The problem at this site is mixed chemistry in a small space. A helix presents acidic side chains beside a few greasy ones, a neighbouring strand offers an exposed backbone edge, and lysines and arginines lie around the rim. A binder must bury something nonpolar, match charges of both signs and avoid setting like against like.

The target is a YezG-family immunity protein from Eubacteriales: MMNDKIYQLIFDAVSDFLPEEWTDLIVYLEHGEEAYSYCFYVKTHGKYIKCFDLNIPEEKLLAAFARIEKKVSTERNKLDKCWSNMTMIIDGNGNMKTDFDYTDLSRGNYHYKKAWKKKYLV

The binder is a nanobody, which reaches the site mostly with its third CDR loop. The starting sequence is: QVQLVESGGGLVQSGDSLRLSCTASGRPLSDLRMGWYRQAPGKRRELVADITTEGIPNYADSVKGRFTISRDNTKDTVYLQMNSLKPEDTAVYYCNAFLRSEATHYWGKGTQVTVSS

Residues are numbered sequentially along each chain shown, not by an antibody scheme. The structures are computed, and every effect on binding comes from a structure prediction model's own scoring of the interface; nothing here was measured.

In the starting model, the binder's Arg33 (CDR1) and Arg100 (CDR3) form salt bridges with the target's Glu58. Binder Phe98 sits against target Phe52, Glu58 and Leu62, while the far end of CDR3 runs along the target strand at Tyr36 to Tyr38.

The first round tests Thr104Arg in CDR3. The binder's threonine hydrogen-bonds to target Ser37 and rests against it. Introduced into the binder, Thr104Arg gives a predicted affinity that is compromised, so the starting design remains the working design. The model doesn't place the arginine reliably, so the contacts offer no explanation.

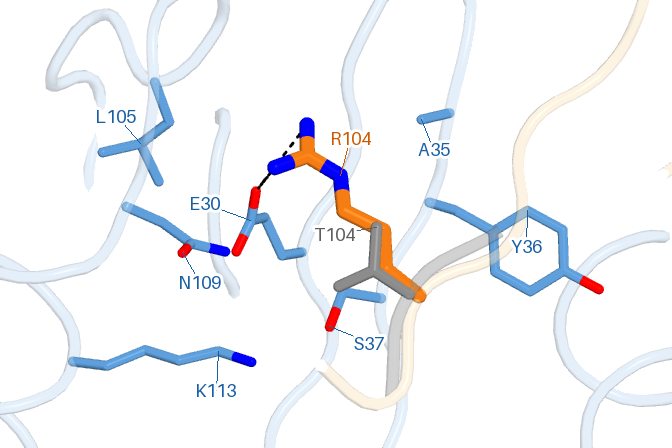
Close-up of Thr104Arg, with the old side chain in gray, the new one in orange and target residues including Glu30, Ser37 and Lys113 in blue. Throughout, dashed lines are the polar contacts of just the one model drawn; the text counts only contacts that most of the models share.

The next round brings Ser101Gly, also in CDR3, where the binder's serine only grazes target Lys50. Predicted binding to the target, given Ser101Gly, drops, and the mutation is set aside. The new pose is too uncertain to read contacts from; glycine's extra backbone freedom may be part of the cost.

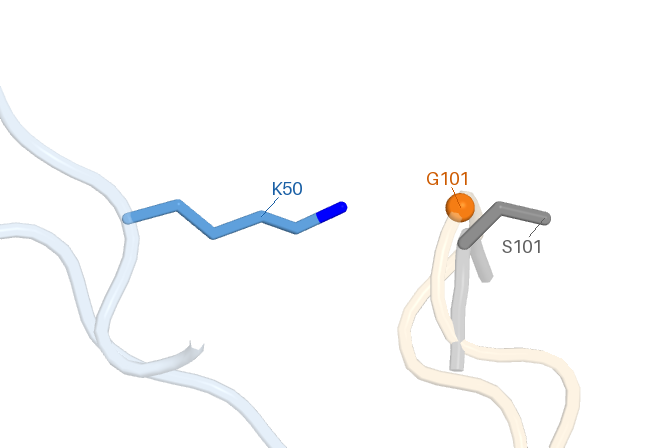
Close-up of Ser101Gly beside target Lys50.

Phe98Tyr comes next, at the start of CDR3, where binder Phe98 lies against target Phe52, Glu58 and Leu62. What happens to binding with Phe98Tyr is that it is expected to go down, and phenylalanine stays. No trustworthy pose shows why, though an added hydroxyl could sit poorly in a largely greasy spot.

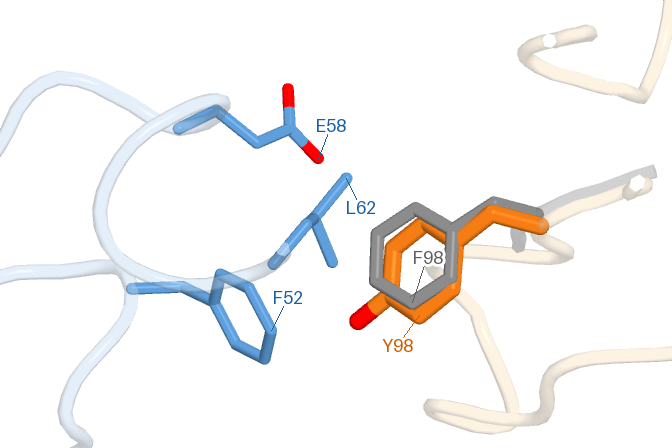
Close-up of Phe98Tyr with target Phe52, Glu58 and Leu62.

Ala103Asp follows, in the stretch of CDR3 beside the target strand. The binder's alanine pairs backbone to backbone with target Tyr38, makes a further backbone hydrogen bond to Ser37 and touches Phe52. The effect of Ala103Asp on predicted binding, judged against the working design, is an improvement, and it is carried forward. The Tyr38 pairing is lost, but the Ser37 bond and Phe52 contact remain, and Asp103 gains a salt bridge with target Lys50. That charge match is the likely benefit.

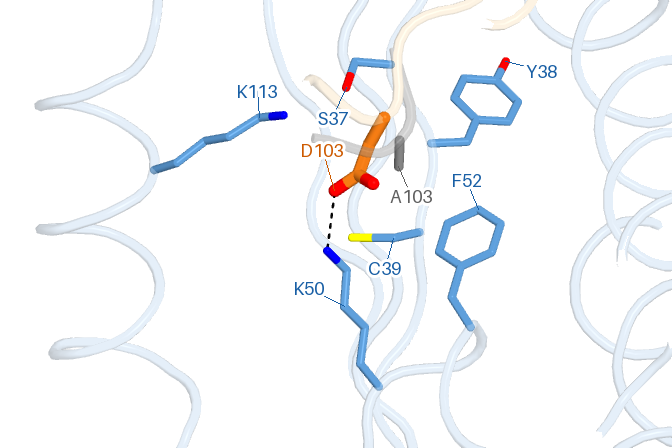
Close-up of Ala103Asp with target Ser37, Lys50, Phe52 and Lys113 among the residues drawn.

Tyr106Trp is tried on that design, near the end of CDR3, where the binder's tyrosine packs against target Ala35. By prediction, Tyr106Trp likely favors complex formation, and it joins the working design. Trp106 still covers Ala35, and binder Asn96 gains a hydrogen bond to target Tyr36, although binder His105 no longer touches Leu62. The larger aromatic surface probably helps.

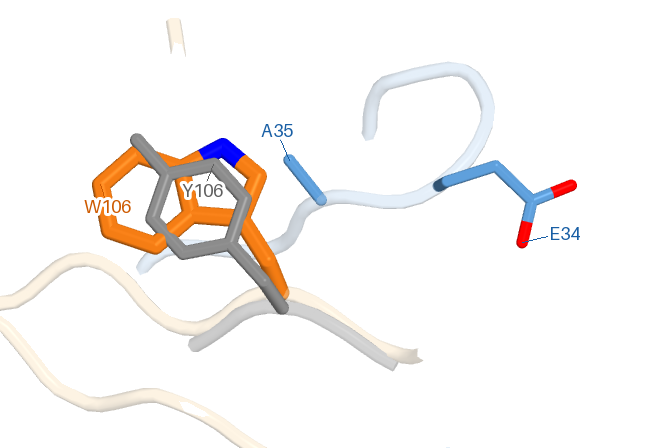
Close-up of Tyr106Trp with target Glu34 and Ala35.

Asp50His moves to CDR2, where the binder's aspartate has only a light touch on target Glu59. Introduced into the binder, Asp50His gives a predicted affinity that is severely compromised, and Asp50 is kept. His50 finds no steady partner. Binder Arg33 loses its salt bridge and packing with Glu59, and binder Tyr37 comes away from target Ala66. The damage thus seems largely indirect, though the contacts don't show how it spreads.

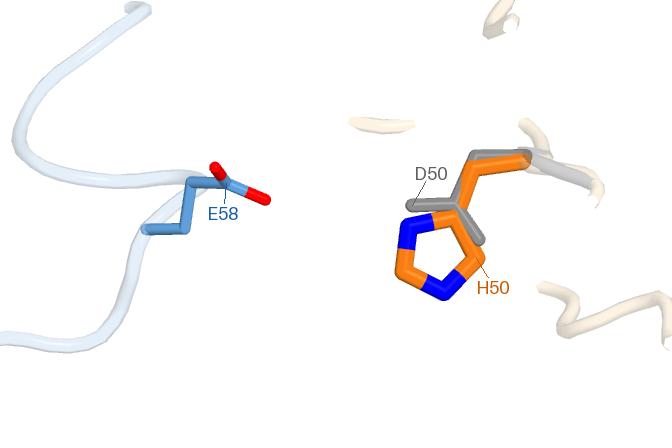
Close-up of Asp50His near target Glu58, with the old binder laid onto the new pose.

Trp106Lys returns to the position that covers target Ala35. Predicted binding of this binder, given Trp106Lys, drops sharply, so tryptophan stays. Lys106 does form a salt bridge with target Glu34 and packs on Glu34 and Ala35, but the Asn96 bond to Tyr36 disappears. The new charge pair apparently doesn't repay the lost aromatic surface.

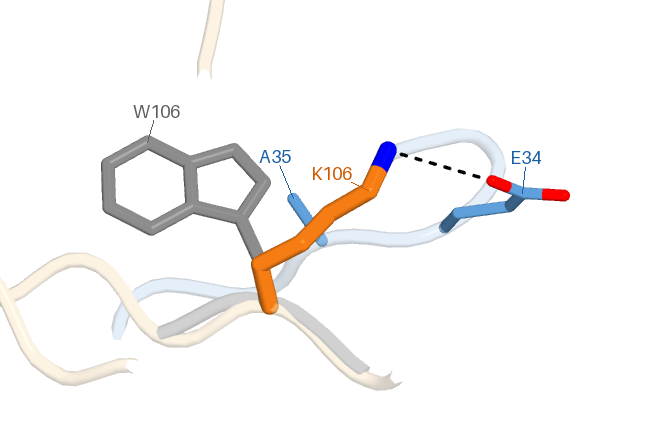
Close-up of Trp106Lys with target Glu34 and Ala35.

Thr104Arg is tested again, now with Asp103 and Trp106 in place. Here the binder's threonine lightly touches target Tyr36, Ser37 and Lys113. What happens to binding with Thr104Arg is that it is predicted to go up, and the mutation is carried forward. Arg104 makes light contact with Glu30, Tyr36, Ser37 and Asn109, while neighbouring Asp103 adds a salt bridge to Lys113. Asp103 may offset the arginine's charge, which would fit the different result in the earlier background, but Trp106 also differs between the two.

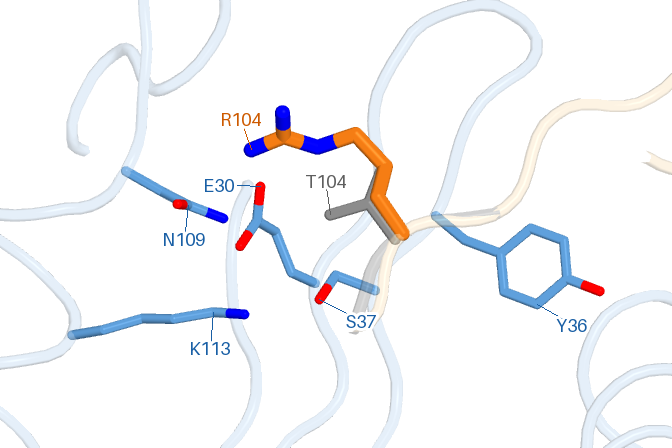
Close-up of Thr104Arg with target Glu30, Tyr36, Ser37, Asn109 and Lys113.

The next round pairs Glu102Asp + Trp106Tyr. In CDR3, binder Glu102 makes a backbone hydrogen bond to target Lys113, and Trp106 covers Ala35. The effect of the pair on predicted binding, judged against the working design, is a large reduction, and neither mutation is kept. Asp102 has backbone bonds to Ser37, Asn109 and Lys113, yet Tyr106 finds no steady contact, and binder Arg45 loses its salt bridge with target Glu69. Losing tryptophan's surface is a plausible cause, but the two changes can't be separated.

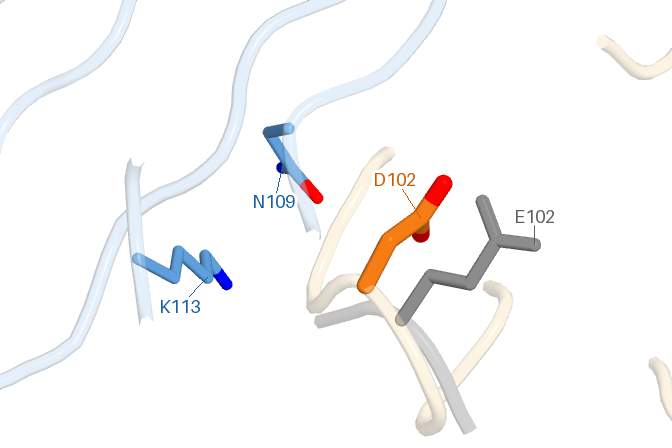
Close-up of Glu102Asp + Trp106Tyr, drawn with target Asn109 and Lys113.

Phe98Trp revisits the aromatic that lies against target Phe52, Glu58 and Leu62. By prediction, Phe98Trp likely leaves complex formation unaffected, so the working design keeps phenylalanine. Trp98 packs on the same neighbours, but Asp103 leaves Phe52 and Glu102 loses its bond to Lys113. The site seems to tolerate the larger ring without profiting from it.

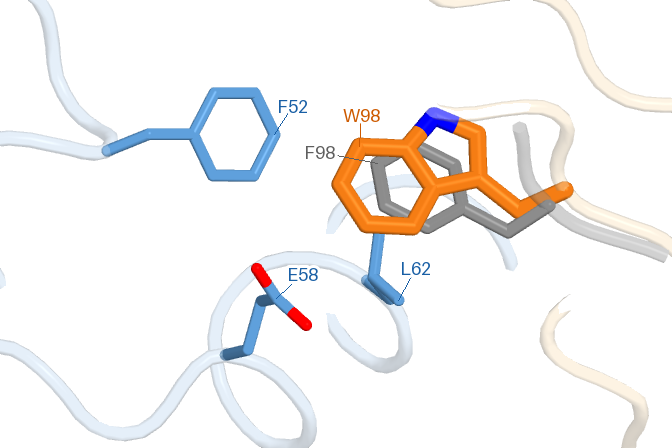
Close-up of Phe98Trp with target Phe52, Glu58 and Leu62.

Arg100Asn + His105Val change two CDR3 positions together. Binder Arg100 has its salt bridge with target Glu58; His105 pairs backbone to backbone with Tyr36 and packs on it. Introduced into the binder, the pair gives a predicted affinity that is improved, and both are carried forward. Asn100 barely meets Glu58, whereas Val105 keeps the pairing and packing at Tyr36. Arg104 now packs on Ala35, though binder Asn96 and Trp107 lose hydrogen bonds. Arg33 still pairs with Glu58, so Arg100's bridge may have been partly redundant; which mutation helps remains unknown.

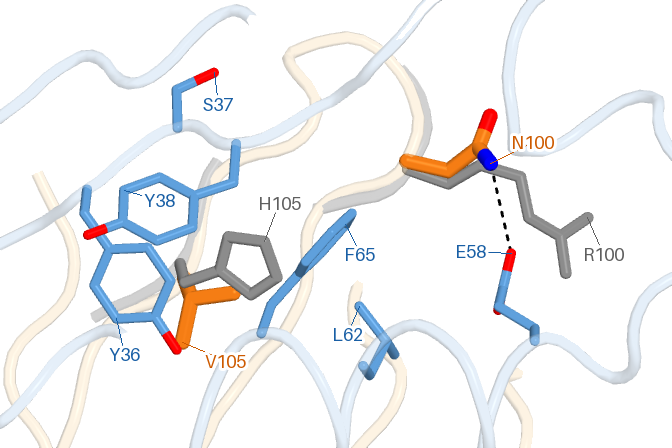
Close-up of Arg100Asn + His105Val, with target Tyr36, Glu58 and Leu62 among the residues drawn.

Asp103Ser probes the acidic position, where the binder's aspartate bridges target Lys50 and Lys113, packs on Phe52 and bonds to Ser37 through its backbone. Predicted binding to the target, given Asp103Ser, drops, and aspartate stays. Ser103 keeps the Ser37 bond and hydrogen-bonds to Lys50, but has no charge with which to answer the lysines.

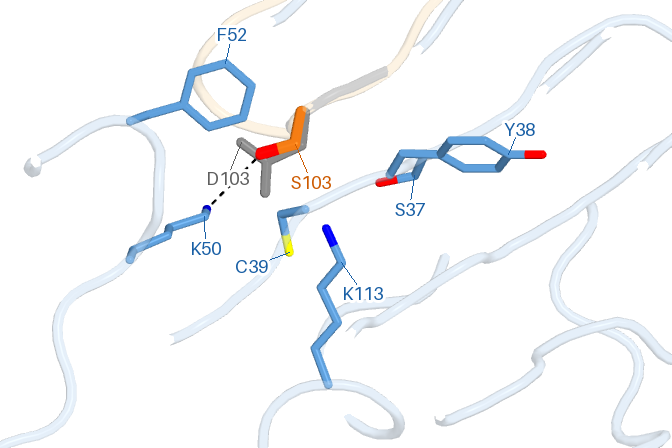
Close-up of Asp103Ser with target Ser37, Lys50, Phe52 and Lys113 among the residues drawn.

Arg33Ser turns to CDR1. The binder's arginine forms salt bridges with target Glu58 and Glu59 and packs on Glu58. What happens to binding with Arg33Ser is that it is predicted to go down steeply, so arginine remains. The variant's pose is unreliable, but a short, uncharged serine can't replace those charge pairs.

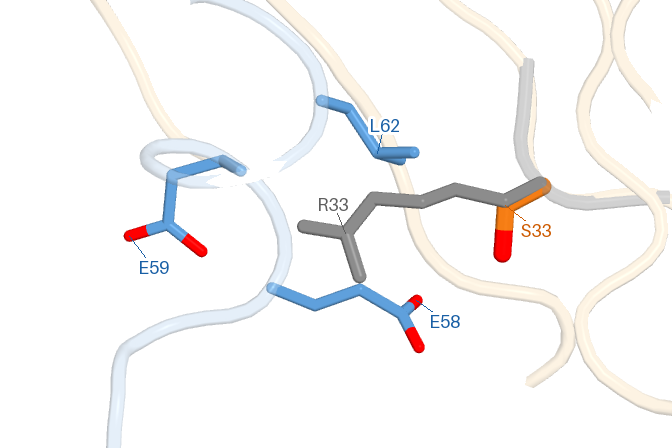
Close-up of Arg33Ser near target Glu58, Glu59 and Leu62, with the variant laid onto the earlier design's pose.

Phe98Ile replaces the aromatic ring against Phe52, Glu58 and Leu62 with a branched aliphatic chain. The effect of Phe98Ile on predicted binding, judged against the working design, is a reduction, and it isn't adopted. Ile98 packs only on Leu62, while Arg33 loses its bridge to Glu59 and binder Gln39 its hydrogen bond to target Lys70. The smaller side chain probably covers too little.

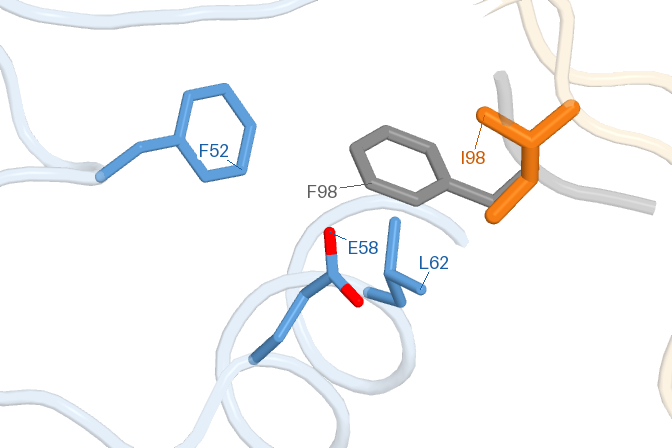
Close-up of Phe98Ile with target Phe52, Glu58 and Leu62.

Phe98Leu tests another aliphatic at this same contact with Phe52, Glu58 and Leu62. By prediction, Phe98Leu likely disfavors complex formation, and strongly; Phe98 stays. Leu98 only brushes Glu58 and Leu62, and the same Arg33 and Gln39 interactions are lost. Again, the missing aromatic surface is the likely reason.

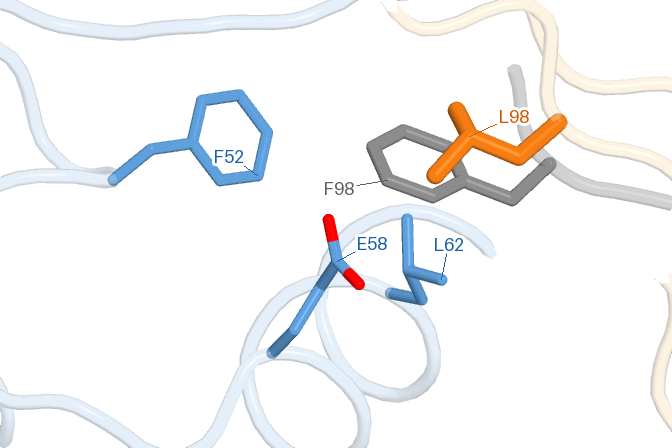
Close-up of Phe98Leu with target Phe52, Glu58 and Leu62.

Phe98Tyr + Asp103Ser combines changes at the aromatic contact and at the aspartate that bridges Lys50 and Lys113. Introduced into the binder, the pair gives a predicted affinity that is badly compromised, and the working design is unchanged. Tyr98 still packs on Phe52, Glu58 and Leu62, but Ser103 keeps only its backbone bond to Ser37. The lost salt bridges probably contribute, consistent with Asp103Ser alone; the tyrosine's share is unclear.

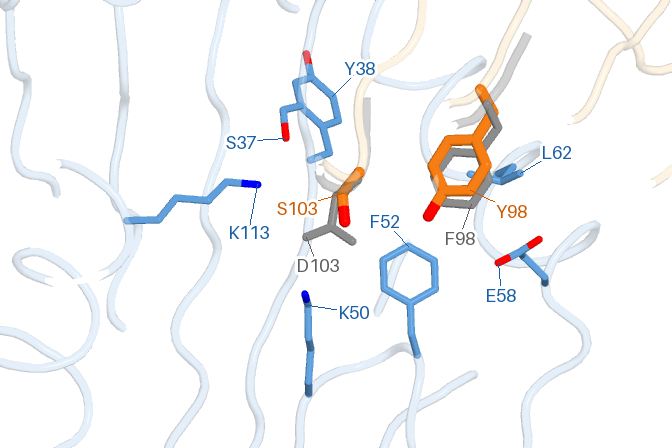
Close-up of Phe98Tyr + Asp103Ser, with target Lys50, Phe52, Glu58 and Lys113 among the residues drawn.

Val105Ile adds a little bulk where the binder's valine pairs with and packs on target Tyr36. Predicted binding of this binder, given Val105Ile, drops, so valine is retained. Ile105 preserves both interactions, and binder Trp107 even gains backbone pairing with Glu34, but Arg104 no longer packs on Ala35. The contacts don't clearly explain the loss; the extra bulk may fit less well.

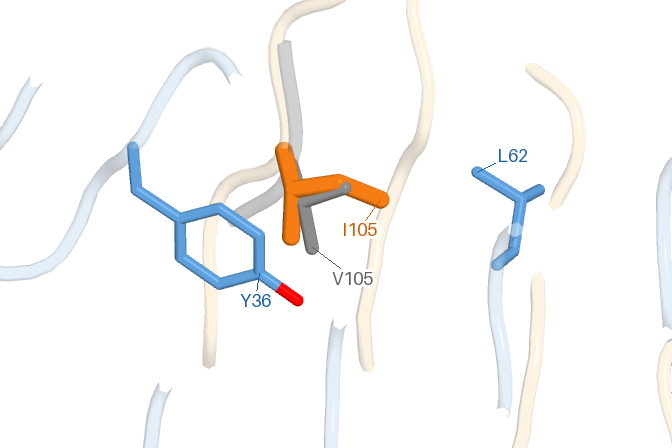
Close-up of Val105Ile with target Tyr36 and Leu62.

The best design overall is therefore the one carrying Arg100Asn, Ala103Asp, Thr104Arg, His105Val and Tyr106Trp, with a large predicted gain over the start. In its final model, Arg104 also forms a salt bridge with target Glu30. Its sequence is: QVQLVESGGGLVQSGDSLRLSCTASGRPLSDLRMGWYRQAPGKRRELVADITTEGIPNYADSVKGRFTISRDNTKDTVYLQMNSLKPEDTAVYYCNAFLNSEDRVWWGKGTQVTVSS

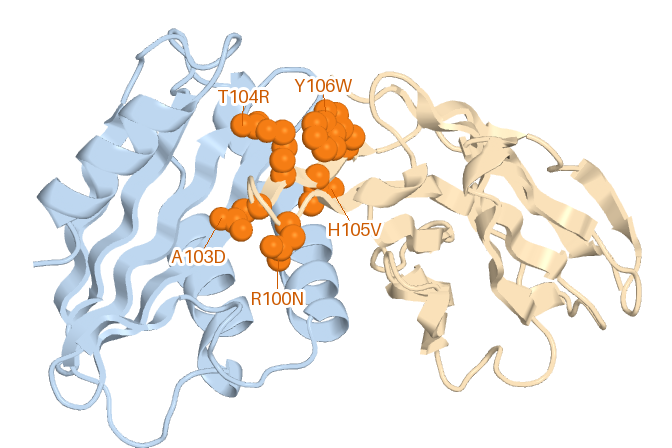
The whole final complex, with the target in pale blue, the binder in pale orange and the side chains that differ from the start as orange spheres.

What the predictions favor for this target is a binder that sorts its chemistry by position. Position 33 wants a long positive side chain for Glu58 and Glu59. Position 98 wants a flat aromatic against Phe52 and Leu62: phenylalanine and tryptophan score alike, while isoleucine and leucine fall behind, and tyrosine did worse in the starting background. Position 103 wants an acid facing Lys50 and Lys113. Position 106 favors tryptophan over Ala35; lysine costs a lot despite its bridge to Glu34, and tyrosine is weaker in the one direct comparison. Arginine at 104 pays off only in the later background, so it's best judged together with its neighbours. Valine at 105 looks preferable to isoleucine, but its advantage over histidine is tied to the change at 100. Asp50 and Ser101 are best left alone, even though they barely touch the target. Above all, avoid giving up aromatic cover for a single new charge pair, or removing the charges that answer the target's own.